Q: A phenylalanine sits in a helical patch of pyridoxal phosphate homeostasis protein from Alphaproteobacteria, along with leucines and charged residues. How does this 65-residue minibinder meet that site?

Target: MGLSDVHARIAKACAEANRPTDDVHLIAVSKVQPLDRVEAVLNAGHRLFGENRVQEAAGKWPDFRERFADVSVHLIGPLQTNKARQAFDLFEAIHSVDRPKLAQTIARLAQEEGRCPDLFIQVNTGEEPQKAGILPDEADPFIAKCRALDLPLRGLMCIPPVEETPSLHFALLKKIADRNGLDGLSMGMSSDFEQAIAFGATHIRVGSAIFGERVPQTE

Starting binder: DDEDKEKLKKLLKAVKEIIDILGEILKILQKKGNNKKTKKIINIVIMILADLIYIEKILKRKIKQ

Co-folded model of the target and the binder:
């Protein structure tokens, strides 16, 4: 099973970086995965999963939570403001906070509910037009705004551009997190999480290396 | 103003030249890199490059204003 191989790679990367393995949380990216594959990973003892879409998660995770009460599910894809209340019900963390309107909506919901998922601010480290994430030079004031809203900021998230060296983006994200006193770094995916661990990643997002080849789709 | 923009353009040129030099050094190090010392040097160079690329982006934005 690919899960065991990924754990071994994590342990090796942590040892090389002089980090405890417990500092790195493996998010198994279960988007577009058949239920039997997700269940196999649950049966292997894994409890932390990531989903890109609220509706897909809503169709999957309530039933699994009845059988696996200790599962944790994070939203790692974009969040439309009108889905924020649903996301509060489904996810222990949201990795995609990237604009004032979403932050304000989350803050209002947190006051109404008396609780809030952990939050990562997504940073567009590549400054790619039409990509999600706050721009790097806007990150410090946006973090300050989120703190003024009493949001439970866990850290920052990035998805580096496909054609660029990912460790440059991991380094930039770490620099922004460090100067803002944020410990969480959601970065690193199937092909580059060892490098992300070397640069301080706390949450890595791994899909195909755990589950195998996914079904193609257009998003 | 024009005098400030010329100072920023000179700084941008210097930053770009340093980025190019470190990029070439990184390519050389990556061809050699299986030992722990080389990996540590690579990571240091990447941290420096990340800072310079960020400064480059800021300078380009300010020159356009």
């Amino acid at each position: 099973m690919g899960l065991s191989d990924v754990h071994a790679r994590i342990a090796k990367a942590c040892a090389e970086a002089n980090r405890p393995t417990d500092d790195v949380h493996l998010i198994a990216v279960s988007k577009v995965q058949p239920l039997d594959r997700v269940e196999a990973v649950l049966n292997a003892g894994h409890r932390l999963f990531g989903e890109n879409r609220v509706q897909e998660a809503a169709g999957k995770w309530p039933d699994f939570r009845e059988r696996f009460a200790d599962v944790s599910v994070h939203l790692i894809g974009p969040l439309q403001t009108n889905k924020a209340r649903q996301a509060f019900d489904l996810f222990e963390a949201i990795h995609s906070v990237d604009r004032p309107k979403l932050a304000q909506t989350i803050a209002r919901l947190a006051q109404e509910e008396g609780r809030c998922p952990d939050l990562f601010i997504q940073v567009n480290t590549g400054e790619e037009p039409q990509k999600a994430g706050i721009l790097p030079d806007e990150a410090d004031p946006f973090i300050a705004k989120c703190r003024a809203l009493d949001l439970p900021l866990r850290g920052l998230m990035c998805i580096p551009p496909v054609e660029e060296t990912p460790s440059l983006h991991f380094a930039l994200l770490k620099k922004i997190a460090d100067r803002n006193g944020l410990d969480g770094l959601s970065m690193g995916m199937s092909s580059d999480f060892e490098q992300a661990i070397a640069f301080g990643a706390t949450h890595i997002r791994v899909g195909s290396a755990i589950f195998g080849e996914r079904v193609p789709q257009t998003e | 103003d024009d005098e400030d923009k010329e100072k920023l353009k000179k700084l941008l040129k210097a930053v770009k030249e340093i980025i190019d030099i470190l990029g070439e050094i990184l390519k050389i190090l990556q061809k050699k890199g299986n030992n722990k010392k080389t990996k540590k040097i690579i990571n240091i160079v990447i941290m420096i490059l990340a800072d310079l690329i960020y400064i480059e982006k800021i300078l380009k934005r300010k020159i356009k204003q």

A: Through its second helix. Every structure and binding effect here, however believable, is computed rather than measured. Binder N43, I46 and M47 rest against that phenylalanine, target F199, while I46, L49 and I53 gather around target L168. Salt bridges join binder D51 to target K175 and binder R61 to target D137.

Q: What does R61W, on the binder's second helix, do?

A: It is predicted to weaken binding. The arginine pairs with target D137, and with tryptophan the binder cannot be placed reliably. Losing the charge pair may be the cause. The starting sequence remains the baseline, the design on which further replacements are made.

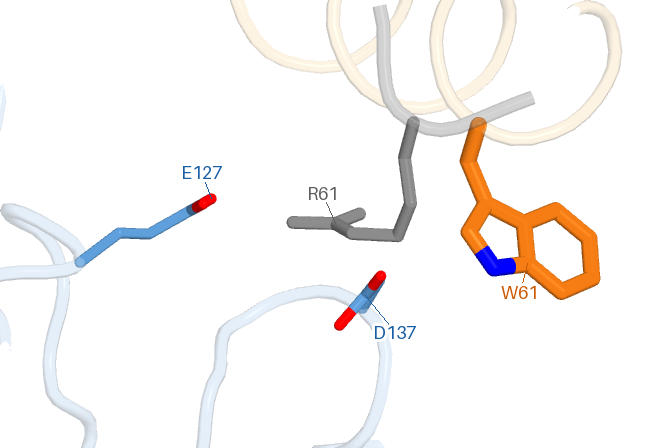
R61W near target E127 and D137, with the old side chain gray, the new one orange and target residues blue. Each close-up shows one of several predicted models, with close polar atoms joined by dashes; the text follows the consensus of the predictions, so the two can differ.

Q: And I46L, on the same helix?

A: Predicted binding is reduced, so I46 stays. It fits against target S167, L168 and F199, whereas the leucine design has no dependable placement. Both side chains are equally large and nonpolar, which suggests that the position of the branch matters.

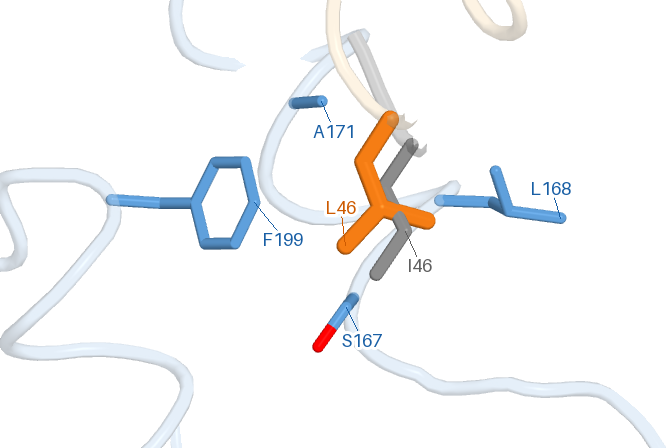
I46L beside target S167, L168, A171 and F199.

Q: How about K60R, toward the end of that helix?

A: Computed binding goes up, and this becomes the baseline. Neither residue holds a lasting contact with the target here. Binder M47 gains contact with target K175, but the contacts offer no direct explanation.

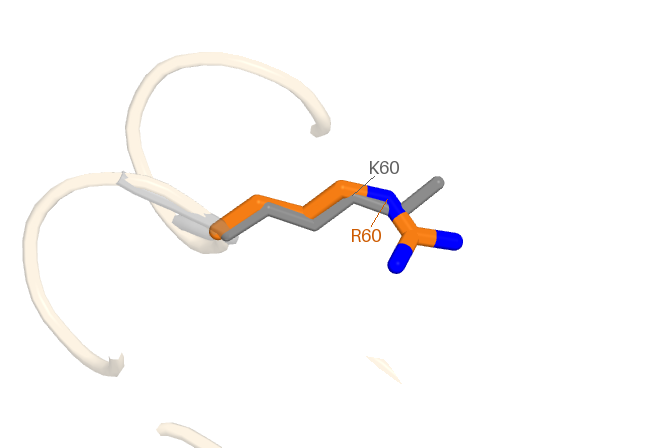
K60R, with the old binder laid onto the new pose and no target residue close enough to draw.

Q: What happens with A50F and K57N together, both on the second helix?

A: The pair is predicted to be very harmful and is dropped. Binder A50 nestles against target A171, L172 and K175, while binder K57 pairs with target E127 and touches D137. No credible bound arrangement remains afterward. Crowding by the ring or the lost charge could be responsible; this design cannot separate them.

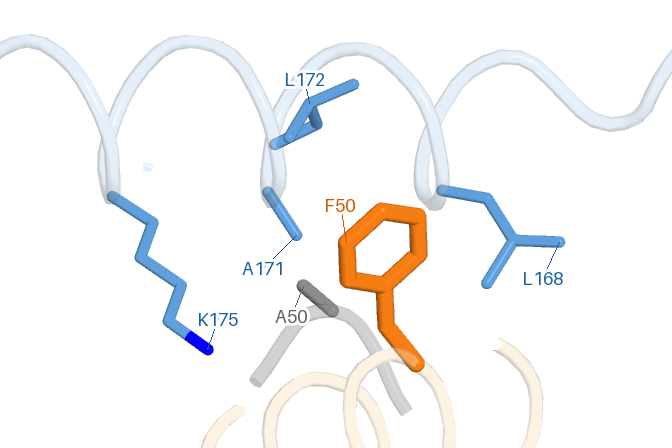
A50F among target L168, A171, L172 and K175.

Q: And N43F with D51W, along the same helix?

A: That design is a far poorer predicted binder, so the baseline stands. Binder N43 lies against target F199, and binder D51 forms its salt bridge with target K175. With both aromatics, the binder's position is uncertain. Tryptophan cannot keep that bridge, though the bulk of either ring may also contribute.

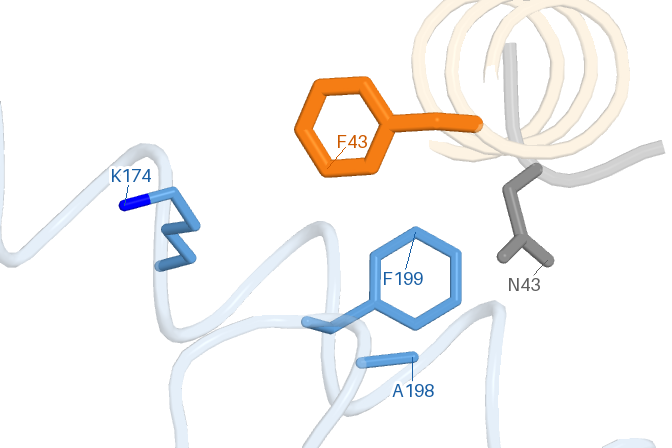
N43F near target K174, A198 and F199.

Q: What about D20A and Q30E, on the first helix?

A: Predicted binding is improved, and both are carried forward. Binder position 20 has no persistent target contact before or after. Q30 grazes target T165, and E30 makes no stable contact in this design. The contacts do not explain the gain, and neither replacement can take sole credit.

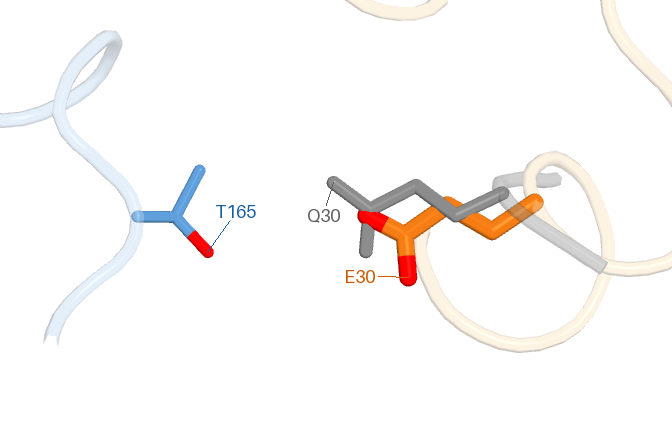
Q30E near target T165.

Q: Back on the second helix, how does K57F fare?

A: It is predicted to strengthen binding and joins the baseline. The lysine's salt bridge with target E127 gives way to a ring lying against target P136 and D137. Proline offers a good surface for an aromatic ring, which may outweigh the lost charge. Elsewhere, binder E30 gains a hydrogen bond to target T165, and binder Y54 gains one to target D140 along with contact to I176. Binder M47 loses touch with target A171 and K175, so the benefit may partly reflect a wider adjustment.

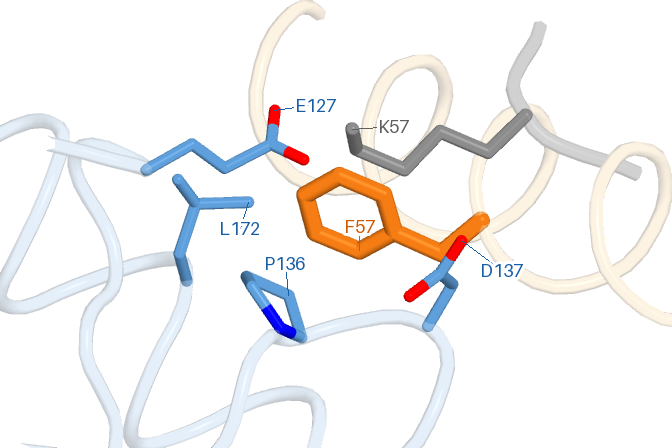
K57F with target E127, P136, D137 and L172.

Q: What if R60K puts the original lysine back?

A: Computed binding goes down sharply, and R60 is retained. In the current baseline it forms salt bridges with target E127 and D137, while lysine holds neither. The recently gained contacts of binder E30 and Y54 disappear too. Arginine's broad charged group probably spans those acids better, in keeping with its earlier advantage over lysine.

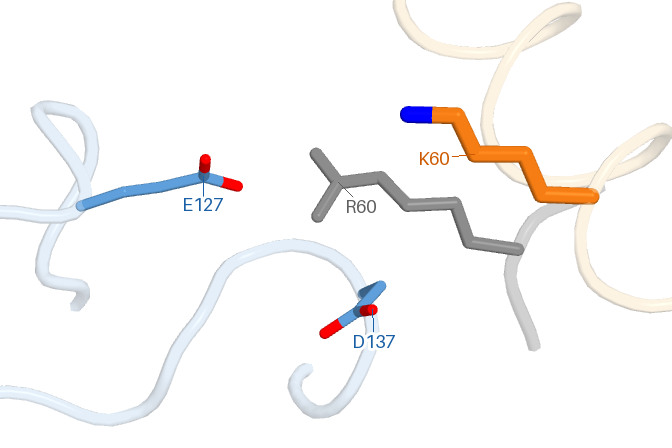
R60K beside target E127 and D137.

Q: And K64G, near the binder's C terminus?

A: Predicted binding is greatly reduced, so K64 stays. Its salt bridges with target D137 and E138 vanish, as does the hydrogen bond from binder E30 to target T165. Glycine has no side chain to reach this acidic patch, and it may also loosen the end of the helix.

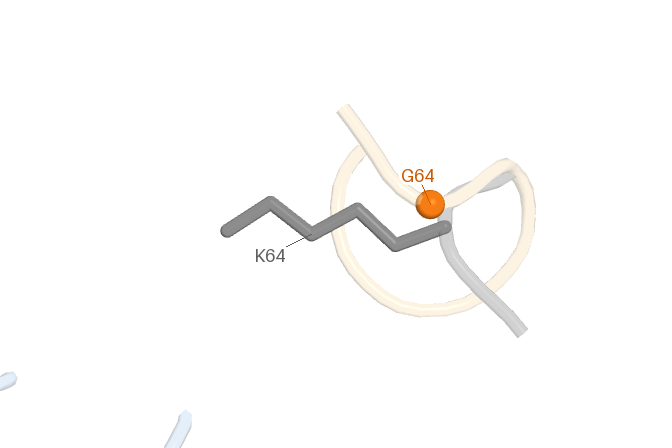
K64G, with the old binder laid onto the new pose and no target residue near enough to show.

Q: What comes of L49I, in the middle of the second helix?

A: It is predicted to be harmful and is set aside. The leucine only brushes target L168, and isoleucine makes fuller contact, yet binder E30 loses its hydrogen bond to target T165. Isoleucine branches next to the backbone and suits helices less well, so it might disturb how the binder sits.

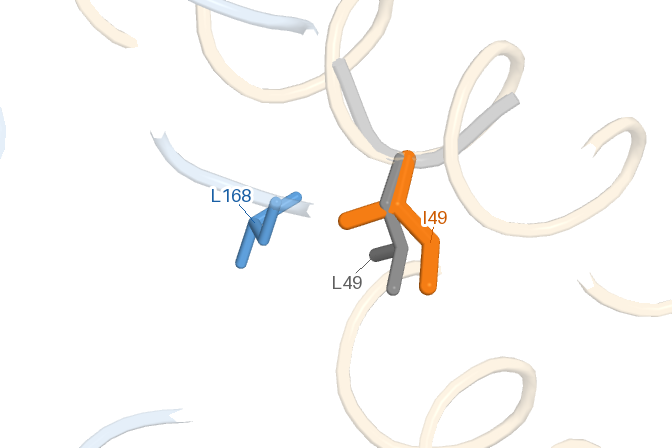
L49I next to target L168.

Q: How about D51E, a little further along?

A: This is a better predicted binder and the new baseline. Aspartate pairs with target K175. Glutamate keeps that bridge, lies against the lysine and also pairs with target R179. Its extra methylene seems to give the same charge a more useful reach.

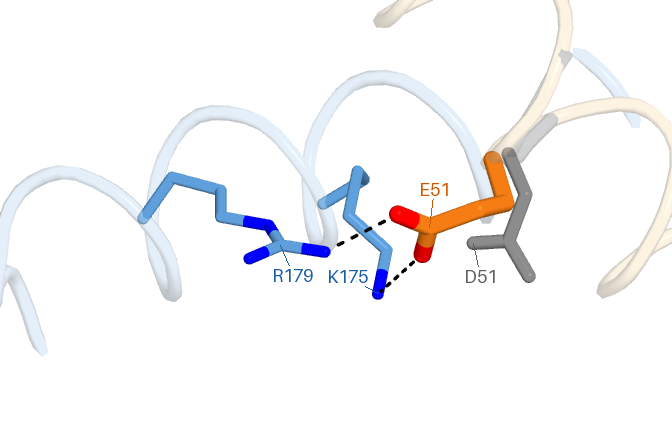
D51E with target K175 and R179.

Q: What does N43L do?

A: Computed binding goes down, and N43 is kept. Both asparagine and leucine rest against target F199, so the contacts leave the loss unexplained. Facing an aromatic ring does not guarantee that a greasier residue will do better.

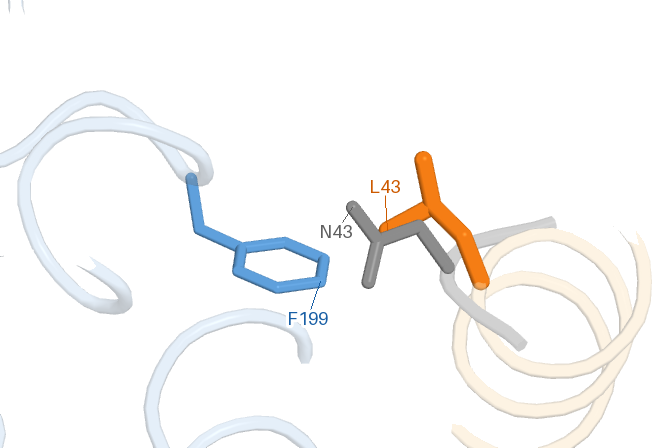
N43L beside target F199.

Q: And E30Y with Y54S, one on each helix?

A: Together they are predicted to weaken binding severely, and neither is kept. Binder E30 only skims target T165 in this baseline, but Y54 hydrogen-bonds to target D140 and lies against D140, K175, I176 and R179. The new design has no trustworthy placement. Serine is too short to cover that surface, making it the likelier cause, although E30Y may share the blame.

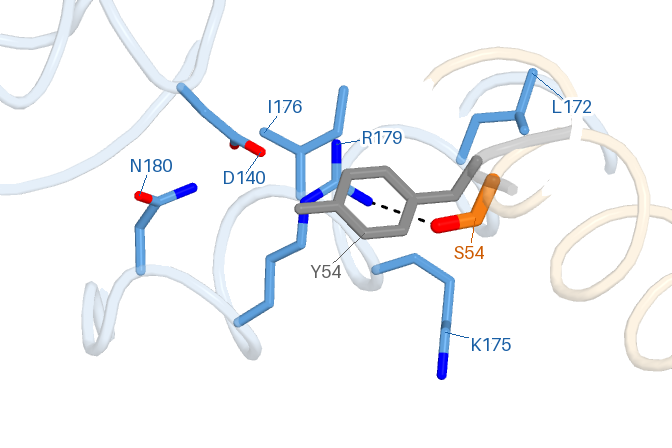
Y54S among target D140, L172, K175, I176, R179 and N180.

Q: What about R60H?

A: It is predicted to be very harmful, leaving the baseline as it is. Here the arginine pairs with target E127, and with histidine the binder's location is unresolved. Histidine is shorter and mostly neutral. Taken with the lysine designs, this suggests that both arginine's charge and its shape matter.

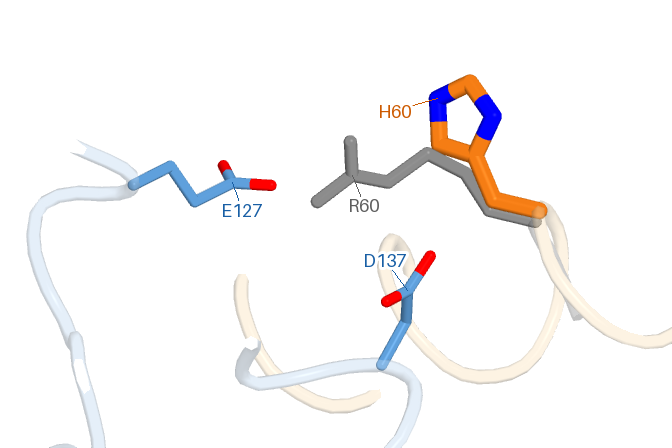
R60H near target E127 and D137, with the variant laid onto the earlier design's pose.

Q: How do I53L and R61W fare together on the second helix?

A: Predicted binding is improved, and both enter the baseline. Binder I53 touches target L168 and L172, while L53 keeps only L168. Binder R61 now rests on target P141 without a salt bridge, and W61 covers both E138 and P141. R61W alone is unfavorable in the starting design, where the arginine pairs with target D137; here it has no such bridge to lose. That may explain the difference, but the effect of I53L cannot be separated out.

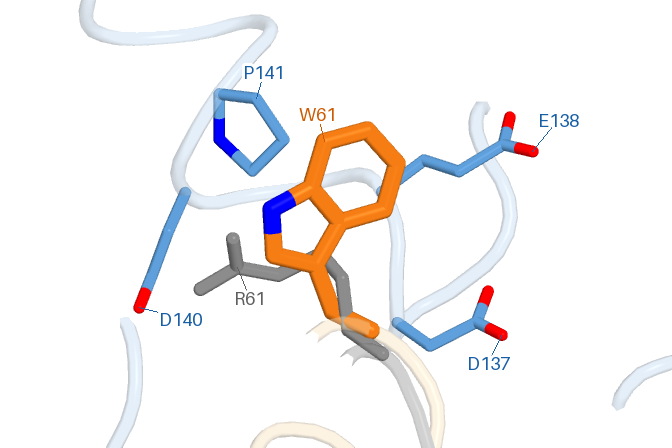
R61W with target D137, E138, D140 and P141.

Q: Which design comes out best overall?

A: That one, a far better predicted binder than the start, with a confidently modelled interface. It carries D20A, Q30E, D51E, I53L, K57F, K60R and R61W.

Final binder: DDEDKEKLKKLLKAVKEIIAILGEILKILEKKGNNKKTKKIINIVIMILAELLYIEFILRWKIKQ

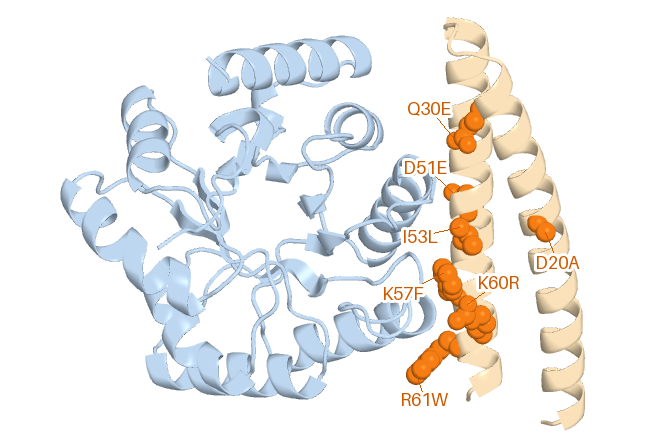
The final complex, with the target pale blue, the binder pale orange and side chains that differ from the start as orange spheres.

Q: So what does this target want from a binder?

A: The predictions favor a helix that combines close nonpolar fit with matched charges. Binder I46, L49 and L53 cover target L168, with N43 and I46 against F199 and a small A50 against A171 and L172. Aromatics suit the next stretch: binder Y54 at target D140 and I176, F57 at P136 and, less certainly, W61 at P141. The longer acid, binder E51, suits target K175, while binder R60 and K64 meet the target's acidic E127, D137 and E138. From the first helix, E30 adds a hydrogen bond to target T165, though not in every design.

The predictions argue against lysine or histidine at binder position 60, glycine at 64, leucine at 43, and exchanging isoleucine and leucine at 46 or 49. Large rings at 43, 50 or 51 and a small residue at 54 also look unfavorable, though that evidence comes only from paired replacements.